The target is ribosomal RNA small subunit methyltransferase E.

Target sequence: MQLFYAPAIDKEQSTFTFDKDESKHIIRVLRKKEGDILFVTNGRGTLFETRISLASDRSCLTDIVGYTDKEQTPFRLHLAVAPTKMNERYEWFLEKATEIGIHEITPIICDHSERKVVKTERFEKIIQSAMKQSLQLHLPQLNEPITLKEFLKQDHQGALYIAHCEDDQTKELLKNKIQPQENYLLLVGPEGDFSPVEIKIALEKGFKPVSLGHTRLRTETAALVACHSFVFANE

Starting minibinder sequence: MRYLAQPTPEEEAELRALFDAARAGDITGEAVERFVRRAMARRGLDPDDRRLSYRLQAILVDQLFAQKNDEDFRRFLEALRRAQ

In silico complex, binder last:
């Protein structure tokens, strides 16, 4: 099954027209014809079945012949992850986390981040592509980049964690602390780890320190391991 | 905190600035690190020892956040002045 993404497709309409770029791809590259079925998600949990009524490479018109809804999981996973030095590593994380089923991602700019400015246009495209390729119906929310200090000033609800490499006898493994069916927020720091000031402020805001294991992990690896740990605990 | 025993007048002024920044929500990791590395060097500790520097920064941050008002901070400085 090939899945298309169209955020504007609507249950209350009988027709849907693809934009110019998608229409060109559908007709010229995929060689679809009138009467062919296209499966489309709005990224909000709905799968639409559409039938091509006009095979235009500029404006592919379809009839909406039905739809189904898929319920979201009973938990919500939000990772706030520092950008990596190389965008390719962060993009790998975004792709794999989307495949695993993450709900929300926030790039956090930290004291020890090598990069202080991050553009998200490509990240959005990677997340959308990963959703379509994994046949998922919910698009993960990608928030605008924000400094960790400003992020920590916001009100956060649920189970709040911070993963850092500092030696601390009281720091427990994340896998041993997860309670199922909660809303989770985990902070994952840059390659240079969180600063002591950042950790202190997070702890005062109610974030609990956790370890992701006994070995040092790259930022993108730590984030993905954490992502899977939360999903696994809810299976 | 032996590495801060008997602070110089410059160190006391810097500690005051860090305390004020902590109360205002403006304290930065860079400012804390800079102070600690200088204080380490003045006392013959290796400021490039990242593990020690990080641990000393964490201890200082805990101490600064523990001081809730000017009287607490004044007592903190007096304790440092008497330390050996």
């Amino acid at each position: 099954m090939q899945l298309f993404y169209a955020p504007a497709i609507d249950k209350e309409q009988s027709t849907f027209t693809f934009d110019k770029d998608e229409s060109k791809h559908i007709i010229r590259v995929l060689r679809k014809k009138e009467g062919d079925i296209l499966f489309v998600t709005n990224g909000r949990g709905t799968l639409f079945e559409t039938r091509i009524s006009l095979a235009s490479d500029r404006s592919c018109l379809t009839d909406i012949v039905g739809y189904t809804d898929k319920e979201q999981t009973p938990f919500r996973l939000h990772l706030a992850v520092a950008p990596t030095k190389m965008n390719e590593r962060y993009e790998w994380f975004l792709e794999k986390a989307t495949e695993i089923g993450i709900h929300e991602i926030t790039p956090i700019i930290c004291d020890h981040s090598e990069r202080k400015v991050v553009k998200t246009e490509r990240f959005e495209k990677i997340i959308q592509s990963a959703m379509k390729q994994s046949l998922q119906l919910h698009l993960p929310q990608l928030n605008e980049p924000i400094t960790l200090k400003e992020f920590l000033k916001q009100d956060h609800q649920g189970a709040l964690y911070i993963a850092h490499c500092e030696d601390d006898q009281t720091k427990e493994l994340l896998k041993n602390k997860i309670q199922p069916q909660e809303n989770y927020l985990l902070l994952v720091g840059p390659e240079g780890d969180f600063s002591p000031v950042e950790i202190k402020i997070a702890l005062e805001k109610g974030f609990k320190p956790v370890s992701l294991g006994h070995t040092r992990l790259r930022t993108e690896t730590a984030a993905l391991v954490a992502c899977h740990s939360f999903v696994f605990a809810n299976e | 905190m032996r590495y801060l025993a008997q602070p110089t007048p410059e160190e006391e002024a810097e500690l005051r600035a860090l305390f004020d920044a902590a109360r205002a929500g403006d304290i930065t990791g860079e400012a804390v690190e800079r102070f600690v590395r200088r204080a380490m060097a003045r006392r013959g500790l290796d400021p490039d020892d990242r593990r020690l520097s990080y641990r000393l920064q964490a201890i200082l941050v805990d101490q600064l956040f523990a001081q809730k008002n000017d009287e607490d901070f004044r007592r903190f400085l007096e304790a440092l002045r008497r330390a050996q």

None of these binders was made or assayed, so all structures and binding effects are predictions.

The first design changed the binder with Ile27Glu. This loop isoleucine had packed against the target's Val197, while its backbone hydrogen-bonded to target Lys149. Predicted binding was far weaker, and the change was dropped. No reliable bound arrangement emerged, possibly because a charged carboxylate is a poor partner for a hydrophobic valine.

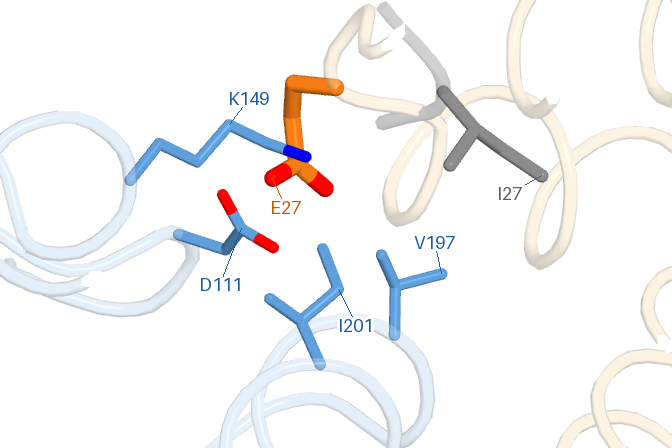
Ile27Glu overlaid on the earlier pose, with the old side chain in gray, the new one in orange, and target residues including Lys149 and Val197 in blue. The close-ups each come from a single predicted structure, whose polar contacts are dashed; the text goes by what most predictions agree on, which may be fewer bonds.

Tyr54Arg, in the binder's third helix, replaced a ring that lay against target Glu166 and Pro196 and hydrogen-bonded to the backbone of target Phe194. Predicted affinity increased, making this the best design so far. Arginine kept the backbone bond and the proline contact, and added salt bridges to target Glu166 and Asp193. Its long, positively charged side chain probably suits these acidic loops better than a neutral ring.

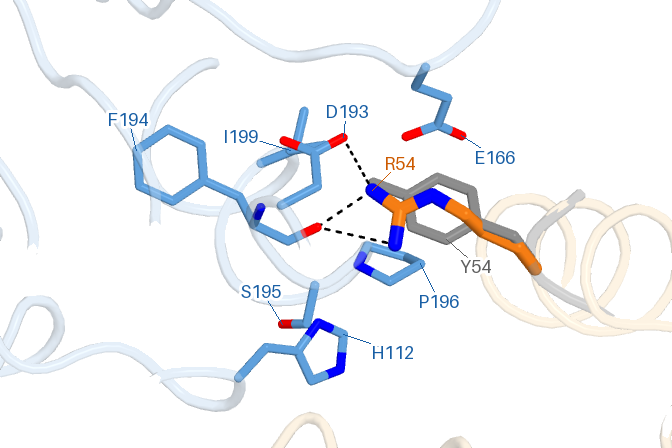
Tyr54Arg with target Glu166, Asp193, Phe194 and Pro196.

Next came Asp26Phe + Ile27Val + Arg51Gln + Arg54Leu. Binder Asp26 and Ile27 had only grazed target Lys149 and Val197, respectively, and Arg51 had no lasting contact, whereas Arg54 held the acidic loops. By the model, this design was much less likely to bind, and it was discarded. It had no dependable pose. Leucine cannot form arginine's salt bridges, a plausible cause, though the other changes may have contributed.

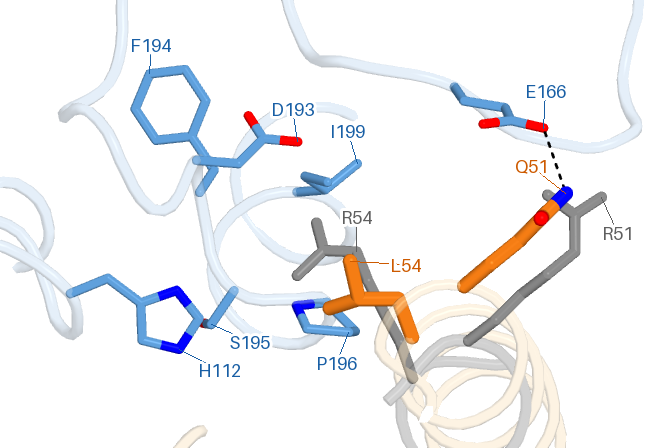
Arg54Leu and Arg51Gln with target Glu166, Asp193 and Phe194.

In Ala22Val + Leu56Ile + Ala58His + Lys68Arg, only Ala58 of the binder's third helix had been touching the target, lightly, at Glu166 and Pro196. The calculation favored the combination, which became the best design so far. His58 hydrogen-bonded to target Glu166 and packed against it, Pro196 and Ile199, while the other new residues made no consistent contact. A polar ring that reaches farther than alanine is the likeliest explanation, but the histidine was never tested alone.

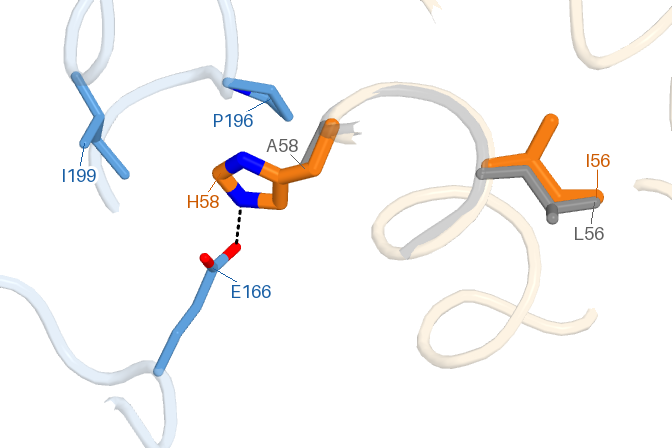
Ala58His and Leu56Ile with target Glu166, Pro196 and Ile199.

Tyr3Phe removed a hydroxyl from a loop near the binder's N-terminus, where the tyrosine had no regular target partner. Predicted binding was essentially unchanged, and Tyr3 stayed. Phenylalanine did not engage the target either, which probably explains the indifference.

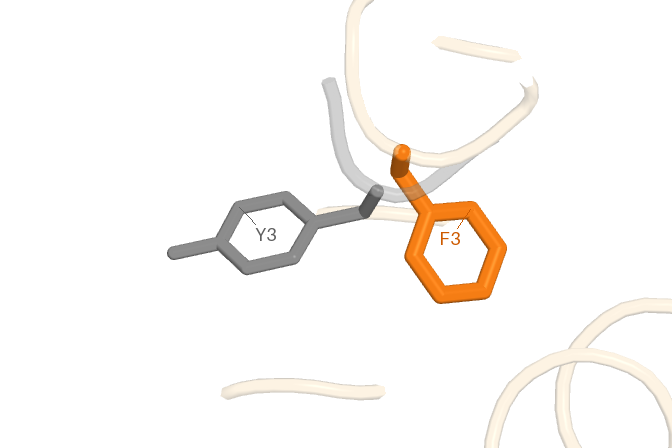
Tyr3Phe, with no target residue near enough to draw.

Phe35Tyr added a hydroxyl in the binder's second helix, at another residue without a stable target contact. The change was predicted to be harmless but brought no gain, so it was not kept. The hydroxyl apparently found nothing on the target to bond with.

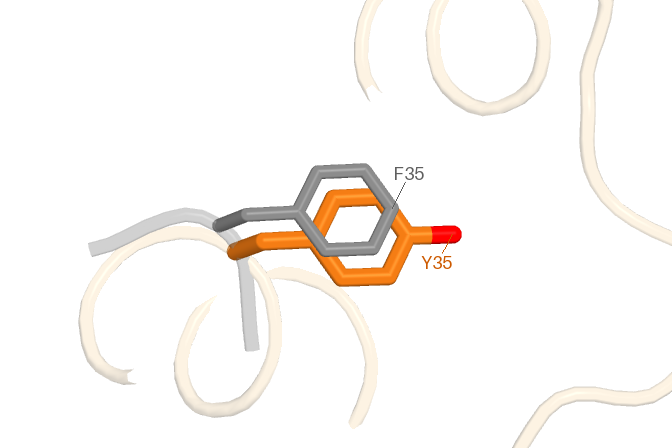
Phe35Tyr, with no target residue within drawing range.

The next design was Ile27Val + Glu30Leu + Arg54Gln + Phe65Tyr. Binder Ile27 had rested on target Val197, Glu30 had brushed Asp111, Arg54 had bridged Glu166 and Asp193, and Phe65 had covered Lys200 and Ile201. Predicted affinity decreased sharply, and the set was rejected. Gln54 lost the salt bridges and backbone bond, Val27 barely reached the target, and Tyr65 kept only target Lys200. Leu30 packed on target Asp111 and binder Arg51 paired with target Asp167, but the losses seem to have outweighed these gains.

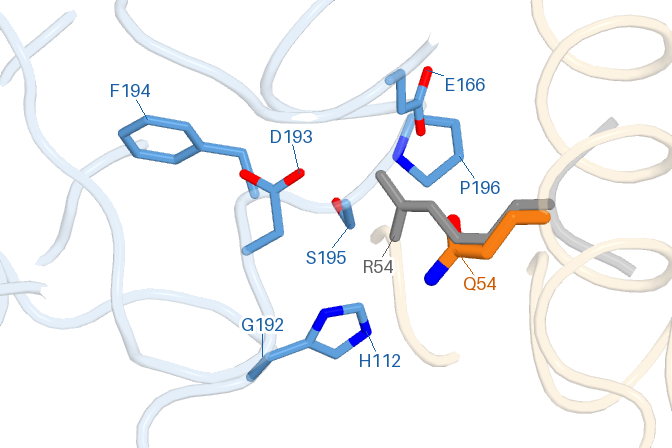
Arg54Gln with target His112, Glu166, Asp193 and Pro196.

Asp26Leu + Glu33Asn + Arg54His + His58Phe altered a group of polar binder residues. Asp26 had formed a salt bridge with target Lys149, Glu33 had hydrogen-bonded to target His112, and both Arg54 and His58 had engaged target Glu166. The calculation strongly disfavored this design, so it was set aside. The model could not place it with confidence. Leucine and phenylalanine lack polar side-chain groups, while asparagine and histidine are shorter than the residues they replaced, so several bonds may have failed together.

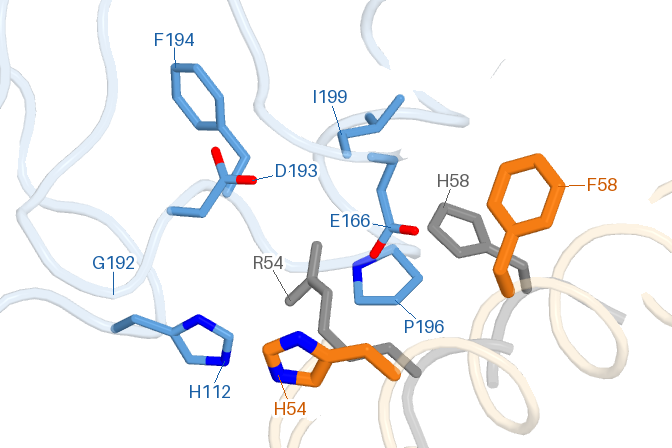
Arg54His and His58Phe with target Glu166, Asp193, Pro196 and Ile199.

Val61Pro changed a residue in the binder's third helix that nestled against target Pro196, Val197 and Lys200. It was predicted to be very harmful, and valine was retained. No convincing complex formed in the model. Proline lacks the backbone hydrogen needed for helical bonding, so it probably distorted the helix that carries much of the interface.

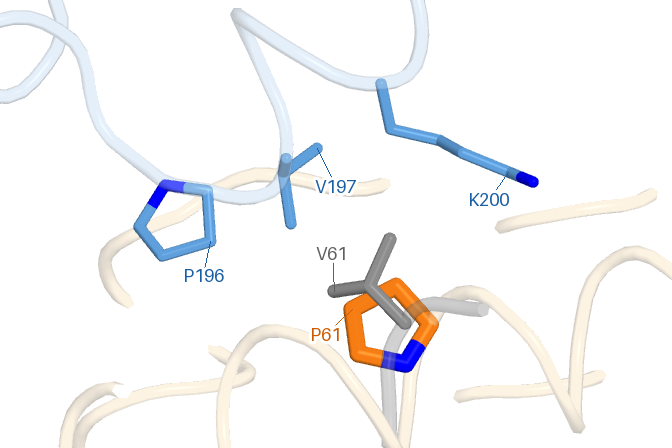
Val61Pro with target Pro196, Val197 and Lys200.

One helical turn along, Phe65Leu replaced the binder ring lying over target Lys200 and Ile201. Predicted binding became much weaker, so phenylalanine stayed. Leucine only skimmed target Lys200 and Glu204, and binder Ile27 and Val61 both lost their packing on target Val197. The broad ring appears to help seat the neighboring residues as well as making its own contacts, so hydrophobicity alone may not suffice.

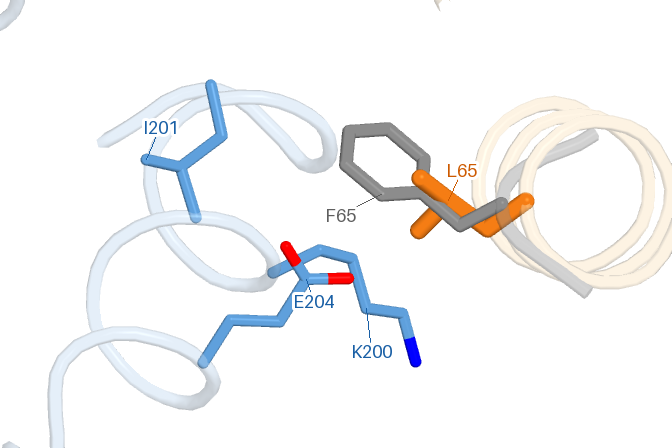
Phe65Leu with target Lys200, Ile201 and Glu204.

Glu30Leu was then tried alone, in the binder's second helix, where glutamate made only glancing contact with target Asp111. The design was more likely to bind, by the model, and took over as the best design so far. Leucine packed against that aspartate, probably adding contact while removing repulsion between like charges. The same change had been part of a disfavored combination, showing how a group can conceal a useful member.

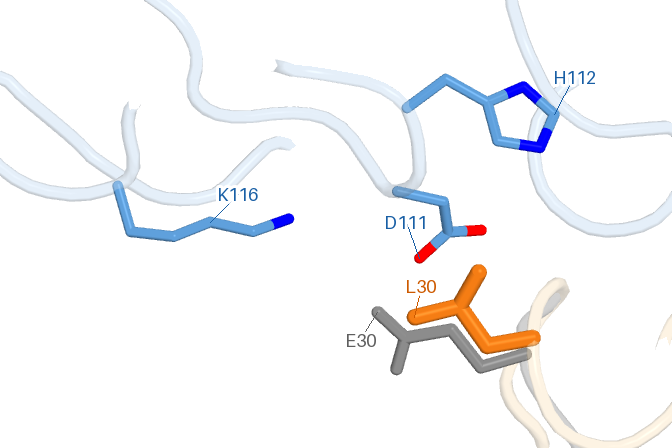
Glu30Leu with target Asp111, His112 and Lys116.

Val32Leu + Arg50Glu + Gln57His + Asp62Asn followed. Binder Val32 and Gln57 had leaned on target Val197 and Pro196, respectively. Arg50 had hydrogen-bonded to the backbone of target Gly192, and Asp62 had made a salt bridge with target Lys200. Predicted affinity fell steeply, and none of the changes was kept. The pose was too uncertain to interpret. Reversing the charge at position 50 near the acidic loops and neutralizing position 62 are both plausible causes.

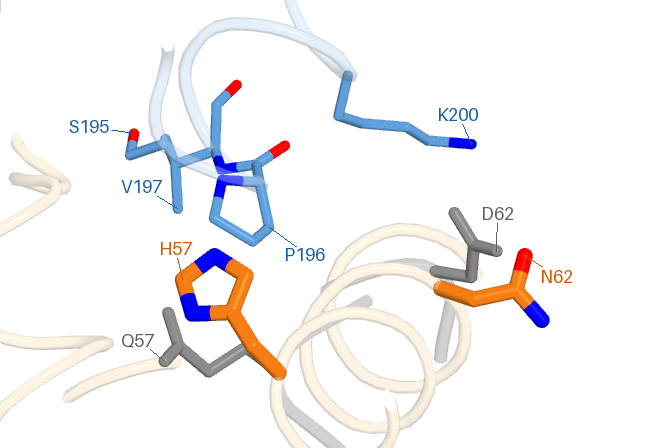
Asp62Asn and Gln57His overlaid on the earlier pose, with target Pro196, Val197 and Lys200.

Before Thr28Leu + Gly29Lys + Glu33Gln + His58Tyr, binder Thr28 had lightly touched target Asp111 and Val197, and the Gly29 backbone had hydrogen-bonded to Asp111. Binder Glu33 and His58 had bonded to target His112 and Glu166, respectively. This design was heavily disfavored by the calculation and was abandoned. It yielded no trustworthy complex. Larger side chains at positions 28, 29 and 58 may have crowded the interface, though their effects cannot be separated.

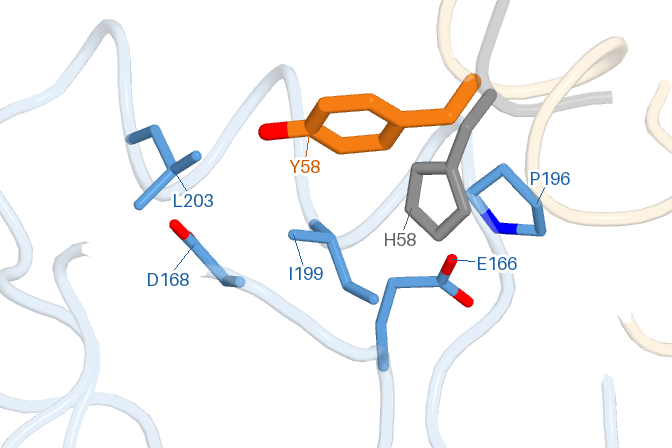
His58Tyr with target Glu166, Pro196 and Ile199.

Thr28Val + Gly29Gln + Arg54Tyr + Val61Trp revisited the binder residues beside target Asp111, along with the salt-bridging Arg54 and the valine against target Pro196, Val197 and Lys200. The model rated it far less likely to bind, and it was not carried forward. Its placement was again unreliable. Restoring tyrosine presumably gave up the earlier gain, while glutamine and tryptophan may have been too bulky for their sites.

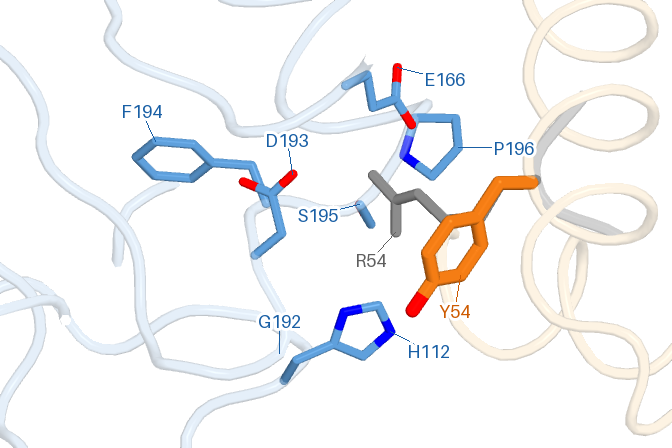
Arg54Tyr overlaid on the earlier pose, with target Glu166, Asp193, Phe194 and Pro196.

Gly29Ala added just a methyl group where the binder's backbone hydrogen-bonded to target Asp111. Predicted binding was weaker, and glycine remained. Alanine packed on Asp111 but lost that bond. Binder Gly25 also lost its backbone bond to target Lys149, Leu30 its packing on Asp111, and Val61 its packing on Pro196. Even a small side chain seems to prevent close approach here, consistent with the results for designs carrying lysine or glutamine at this position.

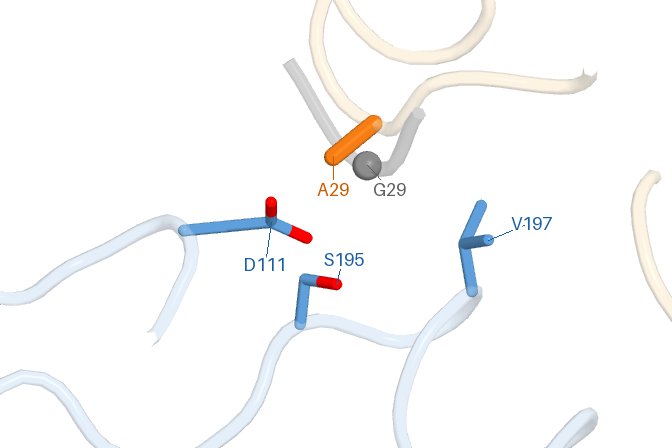
Gly29Ala with target Asp111, Ser195 and Val197.

Leu30Ile + Arg54His + Gln57Asn + Asp62Glu changed the binder residues that met target Asp111, the Glu166 and Asp193 pair, Pro196 and Lys200, respectively. The set was predicted to be strongly harmful and was rejected. Ile30 and Glu62 preserved their contacts, and binder Glu33 gained packing on target His112. However, His54 held only Glu166, with no salt bridge, Asn57 scarcely reached Pro196, and binder His58 slipped off that proline. The shorter side chains at positions 54 and 57 probably cost the most.

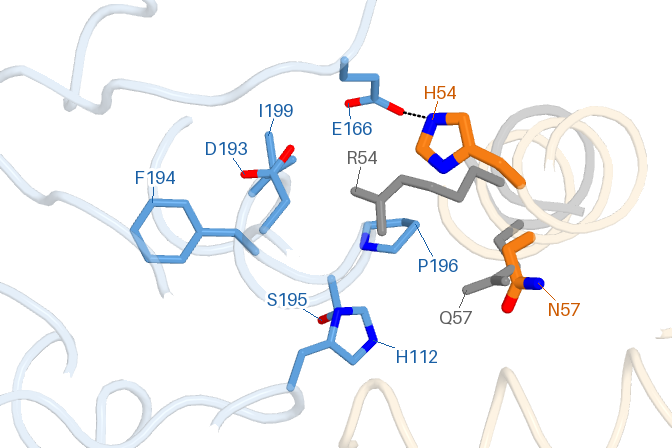
Arg54His and Gln57Asn with target Glu166, Asp193, Phe194 and Pro196.

The best design overall carried Ala22Val + Glu30Leu + Tyr54Arg + Leu56Ile + Ala58His + Lys68Arg. It had a confidently modelled interface and far stronger predicted binding than the starting design.

Final sequence: MRYLAQPTPEEEAELRALFDAVRAGDITGLAVERFVRRAMARRGLDPDDRRLSRRIQHILVDQLFAQRNDEDFRRFLEALRRAQ

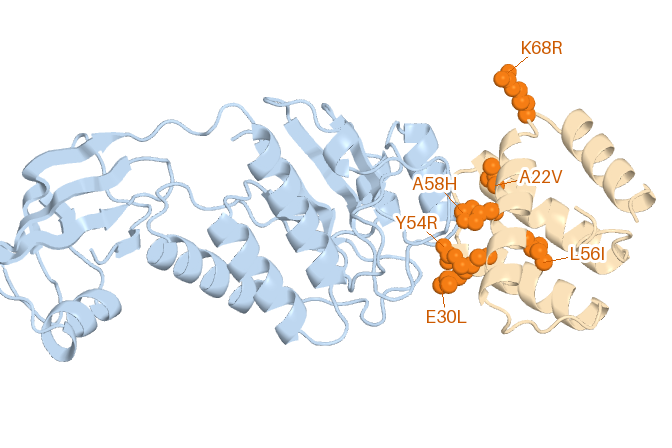
The final complex, with the target in pale blue, the binder in pale orange and side chains that differ from the start as orange spheres.

Against this target, the predictions favor a long, positive side chain at binder position 54, where arginine reaches target Glu166, Asp193 and the Phe194 backbone. Histidine at 58 appears to complement it, although that evidence comes from combined changes. Along the target helix bearing Pro196, Val197, Lys200 and Ile201, they favor hydrophobic packing from binder Ile27, an intact helix at Val61 and an aromatic ring at Phe65. Beside target Asp111, they favor glycine at binder position 29 and leucine over glutamate at 30. Binder Val32, Glu33, Arg50, Gln57 and Asp62 also make contacts, but their individual value was not isolated.

The predictions argue against a negative charge at binder positions 27 or 30, a side chain at 29, a shorter or neutral residue at 54, proline at 61 and leucine at 65. Conservative changes away from the interface, at positions 3 and 35, made little difference to predicted binding.